The target is quinol monooxygenase: MSDSEYALLARFEANEGKEEALAGFLTDALSMAREEPGMTTWFALRFDESSFGIFDTFPDQAGRQAHLEGEIAAALMADEDDLLDGEPTIEEVDVLAAMHSG

The starting design is a 76-residue minibinder: SPMTRMKIEITKGMISQLPAEVLKLMKIGQGLEAKIKANPGNQEAYDKLAITKAKKRKLRADIKYLLGILAELRAQ

Here is the predicted structure of the unmutated complex.
Amino acid sequence: MSDSEYALLARFEANEGKEEALAGFLTDALSMAREEPGMTTWFALRFDESSFGIFDTFPDQAGRQAHLEGEIAAALMADEDDLLDGEPTIEEVDVLAAMHSG
Amino acid sequence: SPMTRMKIEITKGMISQLPAEVLKLMKIGQGLEAKIKANPGNQEAYDKLAITKAKKRKLRADIKYLLGILAELRAQ
Repeated sequence: MSDSEYALLARFEANEGKEEALAGFLTDALSMAREEPGMTTWFALRFDESSFGIFDTFPDQAGRQAHLEGEIAAALMADEDDLLDGEPTIEEVDVLAAMHSG
Repeated sequence: SPMTRMKIEITKGMISQLPAEVLKLMKIGQGLEAKIKANPGNQEAYDKLAITKAKKRKLRADIKYLLGILAELRAQ
């Protein structure tokens, strides 16, 4: 899929007592994700009680860079001290293969 | 209203440049942390890291403030 060759994987930990608040934040961020141009898929992820992530794909590096500078990133940065135990880790990811029905 | 829509666009424009600066400072901070790991006595790196962290905190506060304004405007 040529529209999903570039990806980001962000990982972050919730502050103690903020686990459900962070889950809600990520769930609510879907409306921002639907409006972001240059992004083809977006997944908000929960790995365990306190460990979360975002995985998303783009057709090119411009879309990937724009996402790092976008409204979802801004919202997470704004609430970092309240919601997160430390800074996110962000990895640029090459997508070797992808499929989605539709 | 047309005035509210204009204020929303201005506020979005003000927010749009701040994440890039935070990301830049995150990379600078990671480099300084690596220097400290390699040489724990590197006082210059500690001092620069403290400045970098303070700048990041101010930028995140600016983003939070502007997002609050944006939310108020969208509720009108």

The site is a mostly helical stretch of the target, where L68, A74, A75, M77 and A78 form a nonpolar patch among the acidic residues E69, E71, D79, E80, D81 and, on a loop, E87. From binder helix 1, P19, V22 and L23 gather around target M77, while A20 meets target E69 and M26 meets target E87. Helix 2 lays I63, K64 and L67 along the target's alanines, and its K56, R60 and R74 form salt bridges with target E87, D81 and E71, respectively. All structures and binding outcomes here are computed predictions, not laboratory measurements.

The first step makes the binder replacements L23I and R60F, and the predicted binding call is a large loss. In the starting design, L23 rests against target L68 and M77, while R60 lies along target M77 and E80 and pairs with D81. The variant cannot be placed reliably, so its contacts are unknown. Phenylalanine cannot form the salt bridge, and isoleucine branches closer to the backbone than leucine, so either could be responsible.

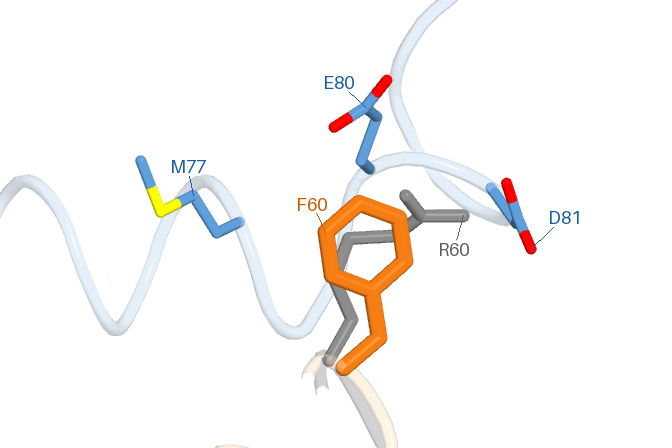
Binder R60F beside target M77, E80 and D81, with the old side chain in gray, the new one in orange and target residues in blue. Only one of the repeated predictions is pictured each time, with dashes for its possible hydrogen bonds; the text goes by what most predictions agree on, which may be fewer bonds.

Judged against the starting design, the A20L, R60S and I63H variant has a far looser predicted hold. Again no dependable pose emerges. Serine lacks the reach and charge of R60, histidine brings polarity where I63 covered target A74, M77 and A78, and leucine adds bulk where A20 met target E69. Any of these could contribute.

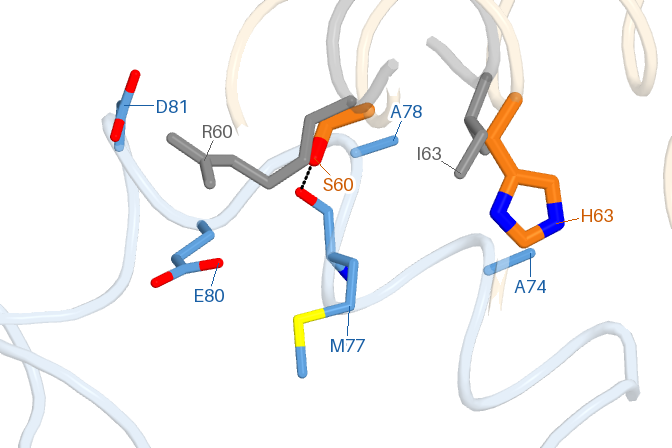
Binder I63H and R60S with target A74, M77, A78, E80 and D81.

With R5A and R57K, the modelled association improves. Binder position 5 has no lasting contact with the target before or after, and position 57 only grazes target D81 as either arginine or lysine, so these contacts do not explain the gain. Both replacements are carried forward in the best design so far.

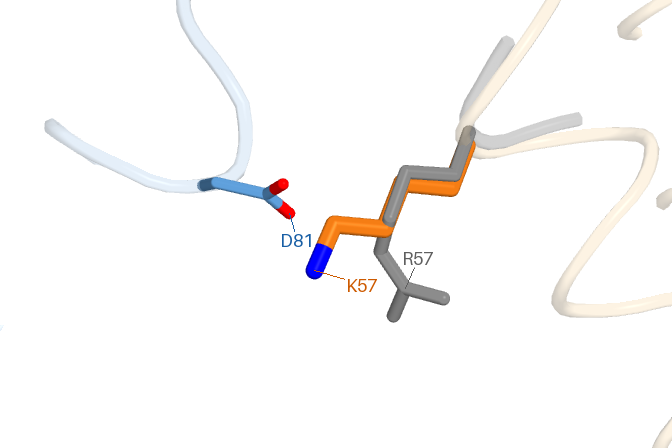
Binder R57K beside target D81.

Engineered into that design, P19D and R74A greatly loosen predicted binding. P19 sat against target E69, A74 and M77, and binder R74 paired with target E71; the variant has no trustworthy placement. Aspartate would put a negative charge beside a glutamate and a nonpolar patch, while alanine gives up a salt bridge. Both are plausible costs, and this step cannot separate them.

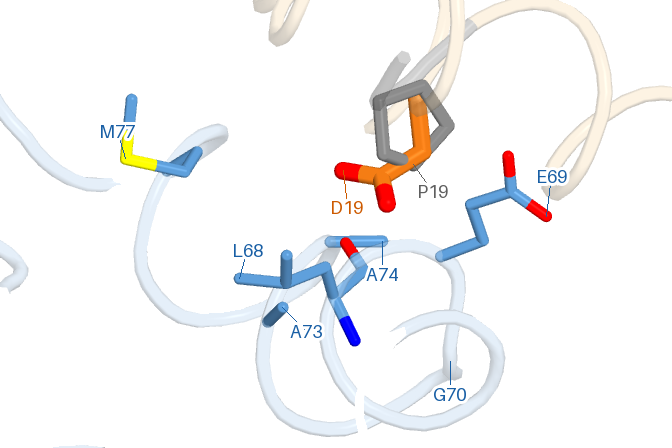
Binder P19D among target L68, E69, A74 and M77.

Introduced together, A20G, R60L and I63K leave the predicted affinity severely compromised. In the best design so far, R60 bridges to both target E80 and D81, and I63 covers target A74 and M77. The new contacts are uncertain because no convincing complex forms. Leucine cannot keep the bridges, lysine would bring charge onto nonpolar surface, and glycine may weaken helix 1 where it meets target E69.

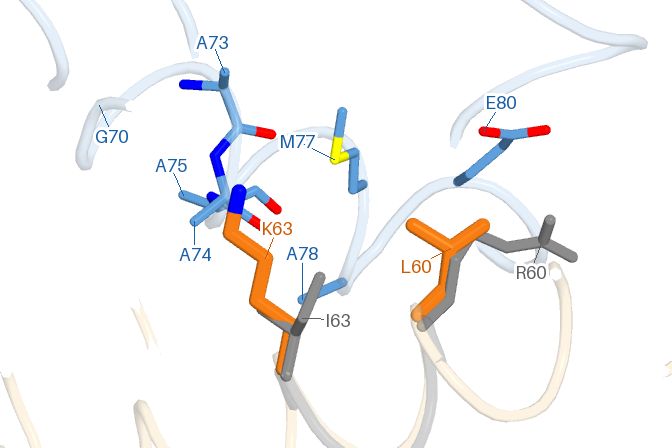
Binder R60L and I63K, with the variant laid onto the earlier design's pose, near target A74, M77, A78 and E80.

The computed binding call for L67M and L70Q is no real change. Methionine keeps the contact that L67 made with target A75 and also reaches A74, while glutamine loses the faint touch of L70 on target E71. This suggests that position 67 accepts another flexible nonpolar side chain and that position 70 contributes little. Neither replacement is kept.

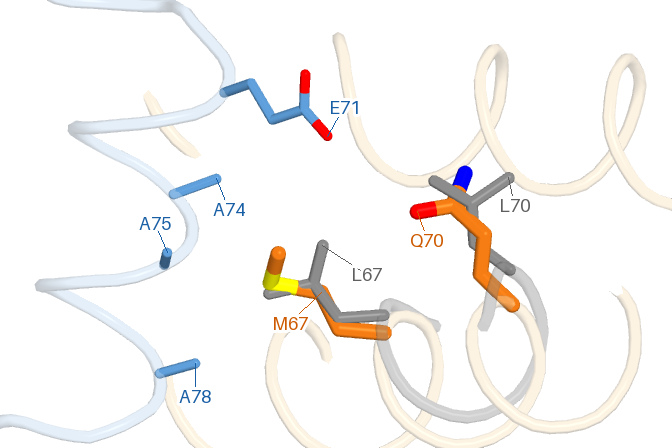
Binder L67M and L70Q with target E71, A74, A75 and A78.

Compared with the best design so far, the K56M and R60K variant is predicted to hold the target more loosely. M56 only brushes target E87, where K56 had a salt bridge. K60 still lies on target M77 and E80, but pairs with E80 and E87 instead of E80 and D81, and binder K64 loses its bridge to target D79. The likely lesson is that one lysine cannot serve as much of this acidic edge as K56 and R60 do together.

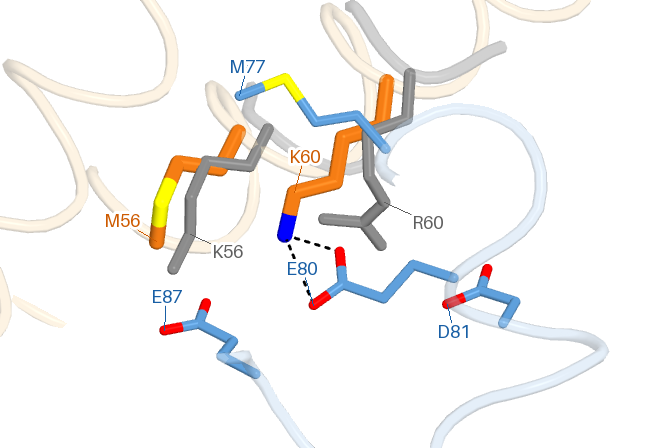
Binder R60K and K56M with target M77, E80, D81 and E87.

With P19V, K27E and Y46R, the predicted association improves greatly. V19 meets the same target residues as proline did, E69, A74 and M77, while positions 27 and 46 have no steady contact in either form. Binder I63 even loses its contact with target M77. Valine may fit the patch better, or help helix 1 by restoring a backbone NH, but the contacts do not explain the gain and no replacement can take sole credit. All three are carried forward.

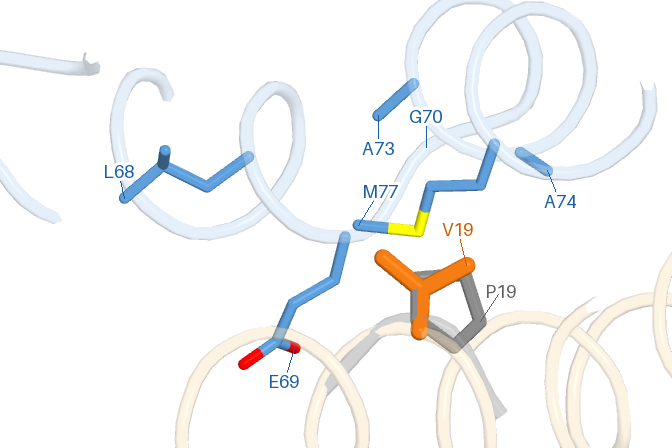
Binder P19V among target L68, E69, A74 and M77.

Built into this new best design so far, M26F and K57N sharply loosen modelled binding. F26 lies against target E87 as methionine did, and N57 grazes target D81 as lysine did, so the contacts offer no clear cause. A rigid ring may fit less well against the target loop, or losing a positive charge near D81 may weaken the attraction.

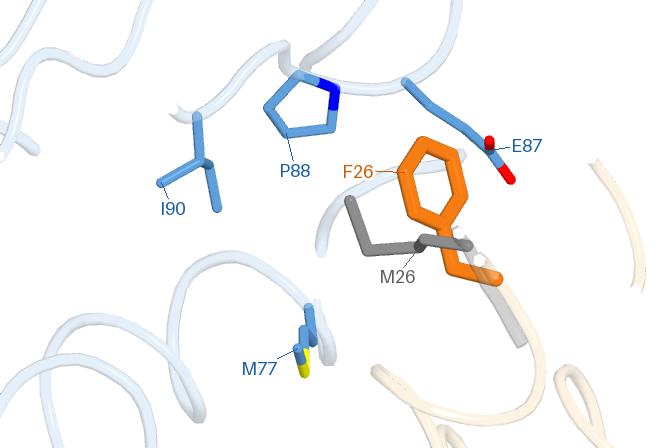
Binder M26F with target M77, E87, P88 and I90.

Introducing A20H, L23H and K56H lowers the expected affinity. H20 hydrogen-bonds to target E69, H23 bonds to the backbone of target L68 while still touching L68 and M77, and H56 trades the salt bridge with target E87 for a hydrogen bond and packing. Binder I63 also regains target M77. The added bonds apparently do not repay the costs, which may include losing a charge pair and burying polar rings.

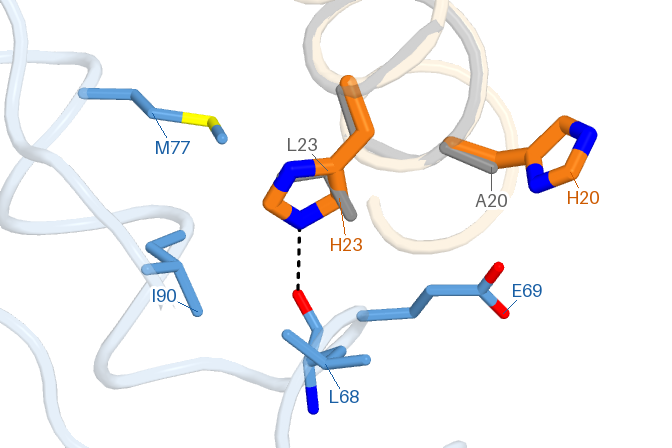
Binder L23H and A20H with target L68, E69, M77 and I90.

For D47R and K57R, the predicted binding call is essentially unchanged. Position 47 stays clear of the target, while R57 turns a marginal contact with target D81 into a salt bridge. That bridge brings no evident benefit, perhaps because binder R60 already engages the same aspartate. The replacements are not kept.

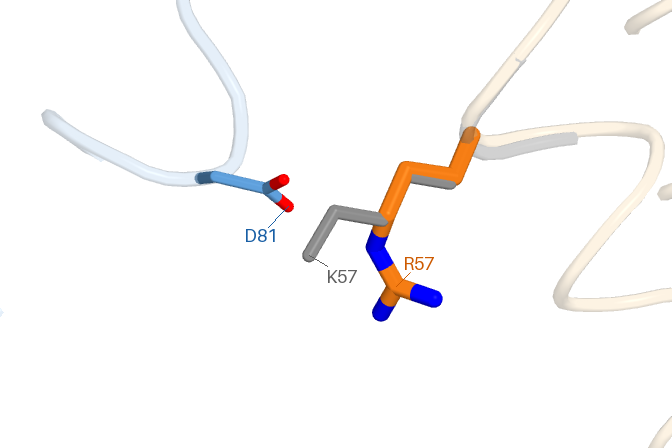
Binder K57R beside target D81.

Judged against the best design so far, the K12V, L23N and R60L variant has a much looser computed hold. Position 12 only skims target E71 either way. N23 hydrogen-bonds to the backbone of target L68 but gives up leucine's packing against L68 and M77, and L60 stays on target M77 and E80 without arginine's salt bridges. Elsewhere, binder K56 gains a bridge to target E80, K64 loses its bridge to target D79, and L67 leaves target A75. Lost packing and lost charge pairing probably both matter.

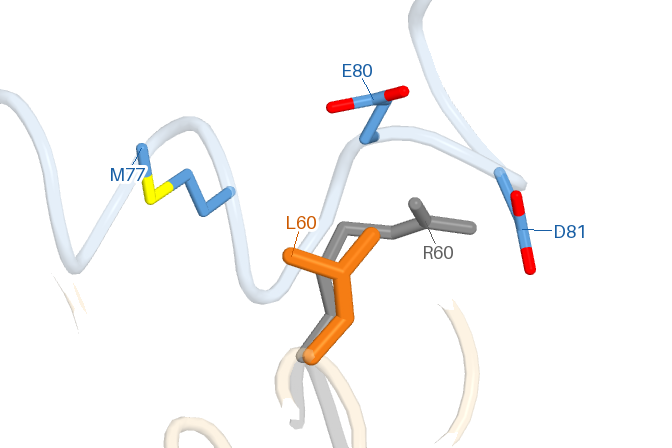
Binder R60L with target M77, E80 and D81.

With R60W and I63M, the modelled association deteriorates badly. Tryptophan spreads over target M77, E80 and D81 and hydrogen-bonds to the M77 backbone. M63 reaches target M77 as well as A74, and binder L70 settles against target E71. The salt bridges of R60 are gone, however, and a reasonable inference is that broader packing cannot stand in for a positive charge beside these carboxylates, though I63M may share the blame.

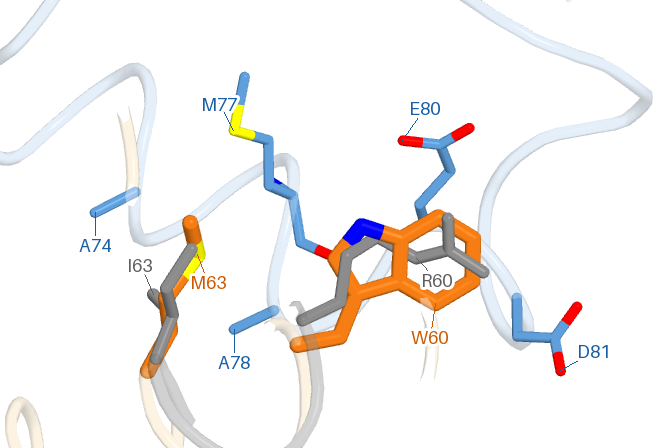
Binder R60W and I63M with target A74, M77, A78, E80 and D81.

Engineered into the best design so far, A20N, K57N and K64V loosen predicted binding by a wide margin. N20 remains against target E69, to which binder S16 gains a hydrogen bond. V64 keeps target A78 but cannot pair with D79, N57 drifts away from target D81, and binder L67 loses target A75. Removing two lysines from the helix that faces the aspartates is a plausible cause.

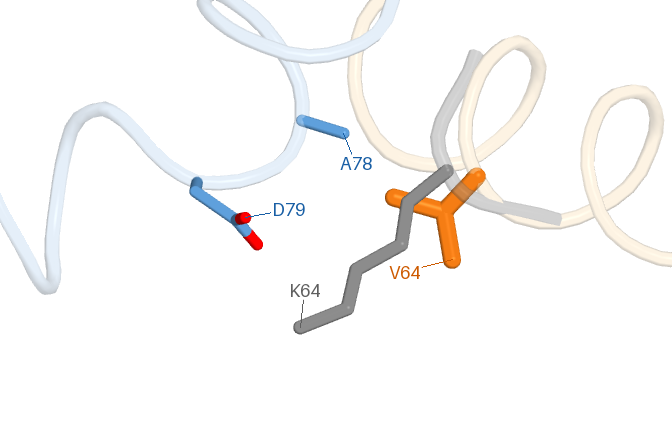
Binder K64V beside target A78 and D79.

Introduced into the binder, A5R, E27K and K57R leave the predicted affinity about the same. Positions 5 and 27 remain off the interface, and R57 this time only grazes target D81. All three restore starting residues, which suggests that A5, E27 and K57 are dispensable in this background, although they arrived in improving steps. The best design so far stays as it is.

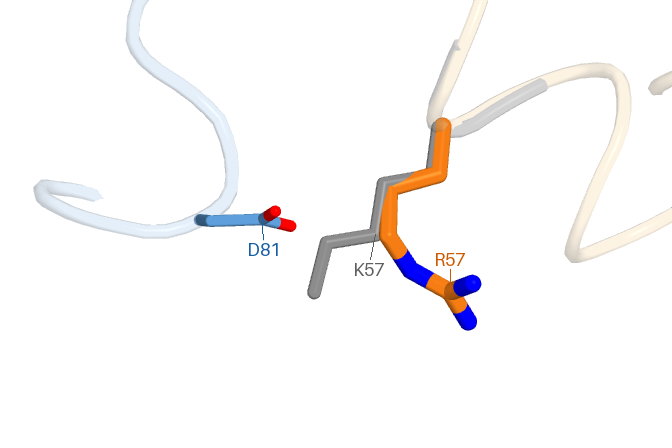
Binder K57R next to target D81.

The modelled binding call for P2L, I10K and E27K is no appreciable change. None of these helix 1 positions contacts the target steadily, before or after. Binder S16 gains a hydrogen bond to target E69 without evident benefit, and the replacements are set aside.

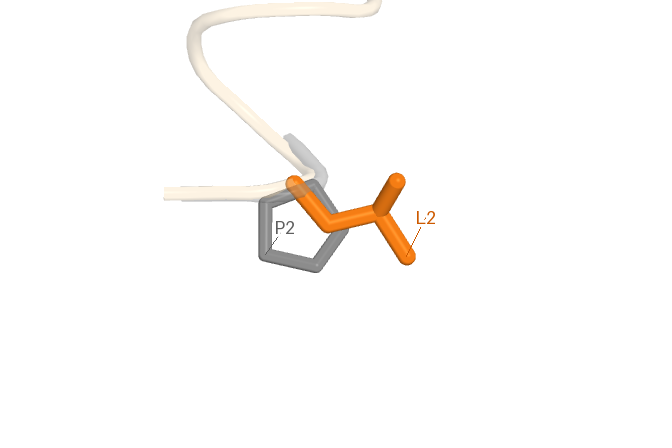
Binder P2L, with no target residue close enough to draw.

Against the best design so far, the predicted hold of the A61K and A71E variant is neither firmer nor looser. Both positions are on binder helix 2, and neither engages the target as alanine or as a charged residue. The new side chains presumably face solvent, and they are not carried forward.

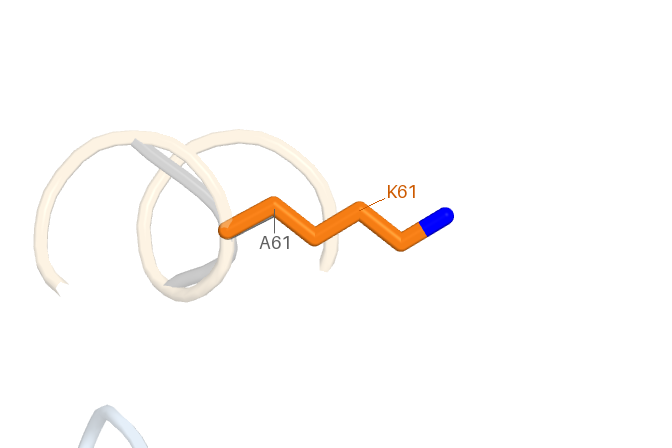
Binder A61K, with no target residue near enough to be shown.

The best design overall carries R5A, P19V, K27E, Y46R and R57K, and is predicted to bind far better than the start, with a confidently modelled interface: SPMTAMKIEITKGMISQLVAEVLKLMEIGQGLEAKIKANPGNQEARDKLAITKAKKKKLRADIKYLLGILAELRAQ

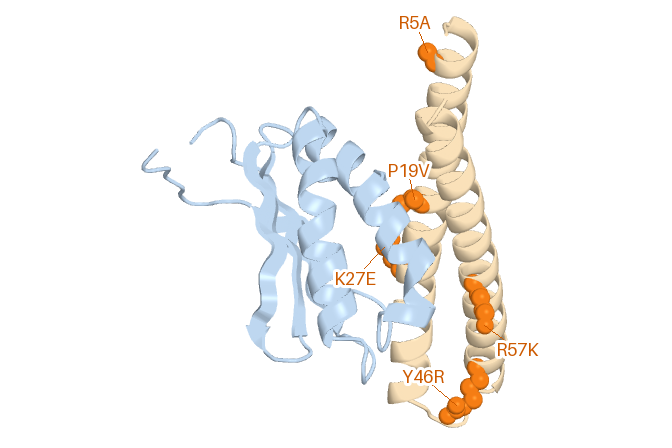
The whole final complex, with the target in pale blue, the binder in pale orange and the side chains that differ from the start as orange spheres.

On this target, the predictions favor a nonpolar center bordered by positive charge. Binder V19, V22 and L23 surround target M77, and I63 and L67 cover target A74 and A75. Moderately sized aliphatic side chains suit these positions, with methionine apparently tolerated at 67. The favored design also keeps a small A20 against target E69 and a flexible M26 against target E87. V19 is the only replacement in the largest gain that touches the target, though it is never separated from Y46R.

Around that center, the predictions favor long basic side chains: K56 for target E87, R60 for target E80 and D81, K64 for target D79, and R74 for target E71. Arginine at 60 has the broadest support, since every variant replacing it fares worse, even with lysine, although each also carries other replacements. Avoid stripping these charges, putting polar or charged groups at binder positions 19, 23 and 63, or trading a salt bridge for extra packing or hydrogen bonds. Position 57 takes lysine or arginine, whereas both variants with asparagine there fare far worse. Binder positions away from the interface, such as 2, 10, 27, 47, 61 and 71, appear to leave the most freedom.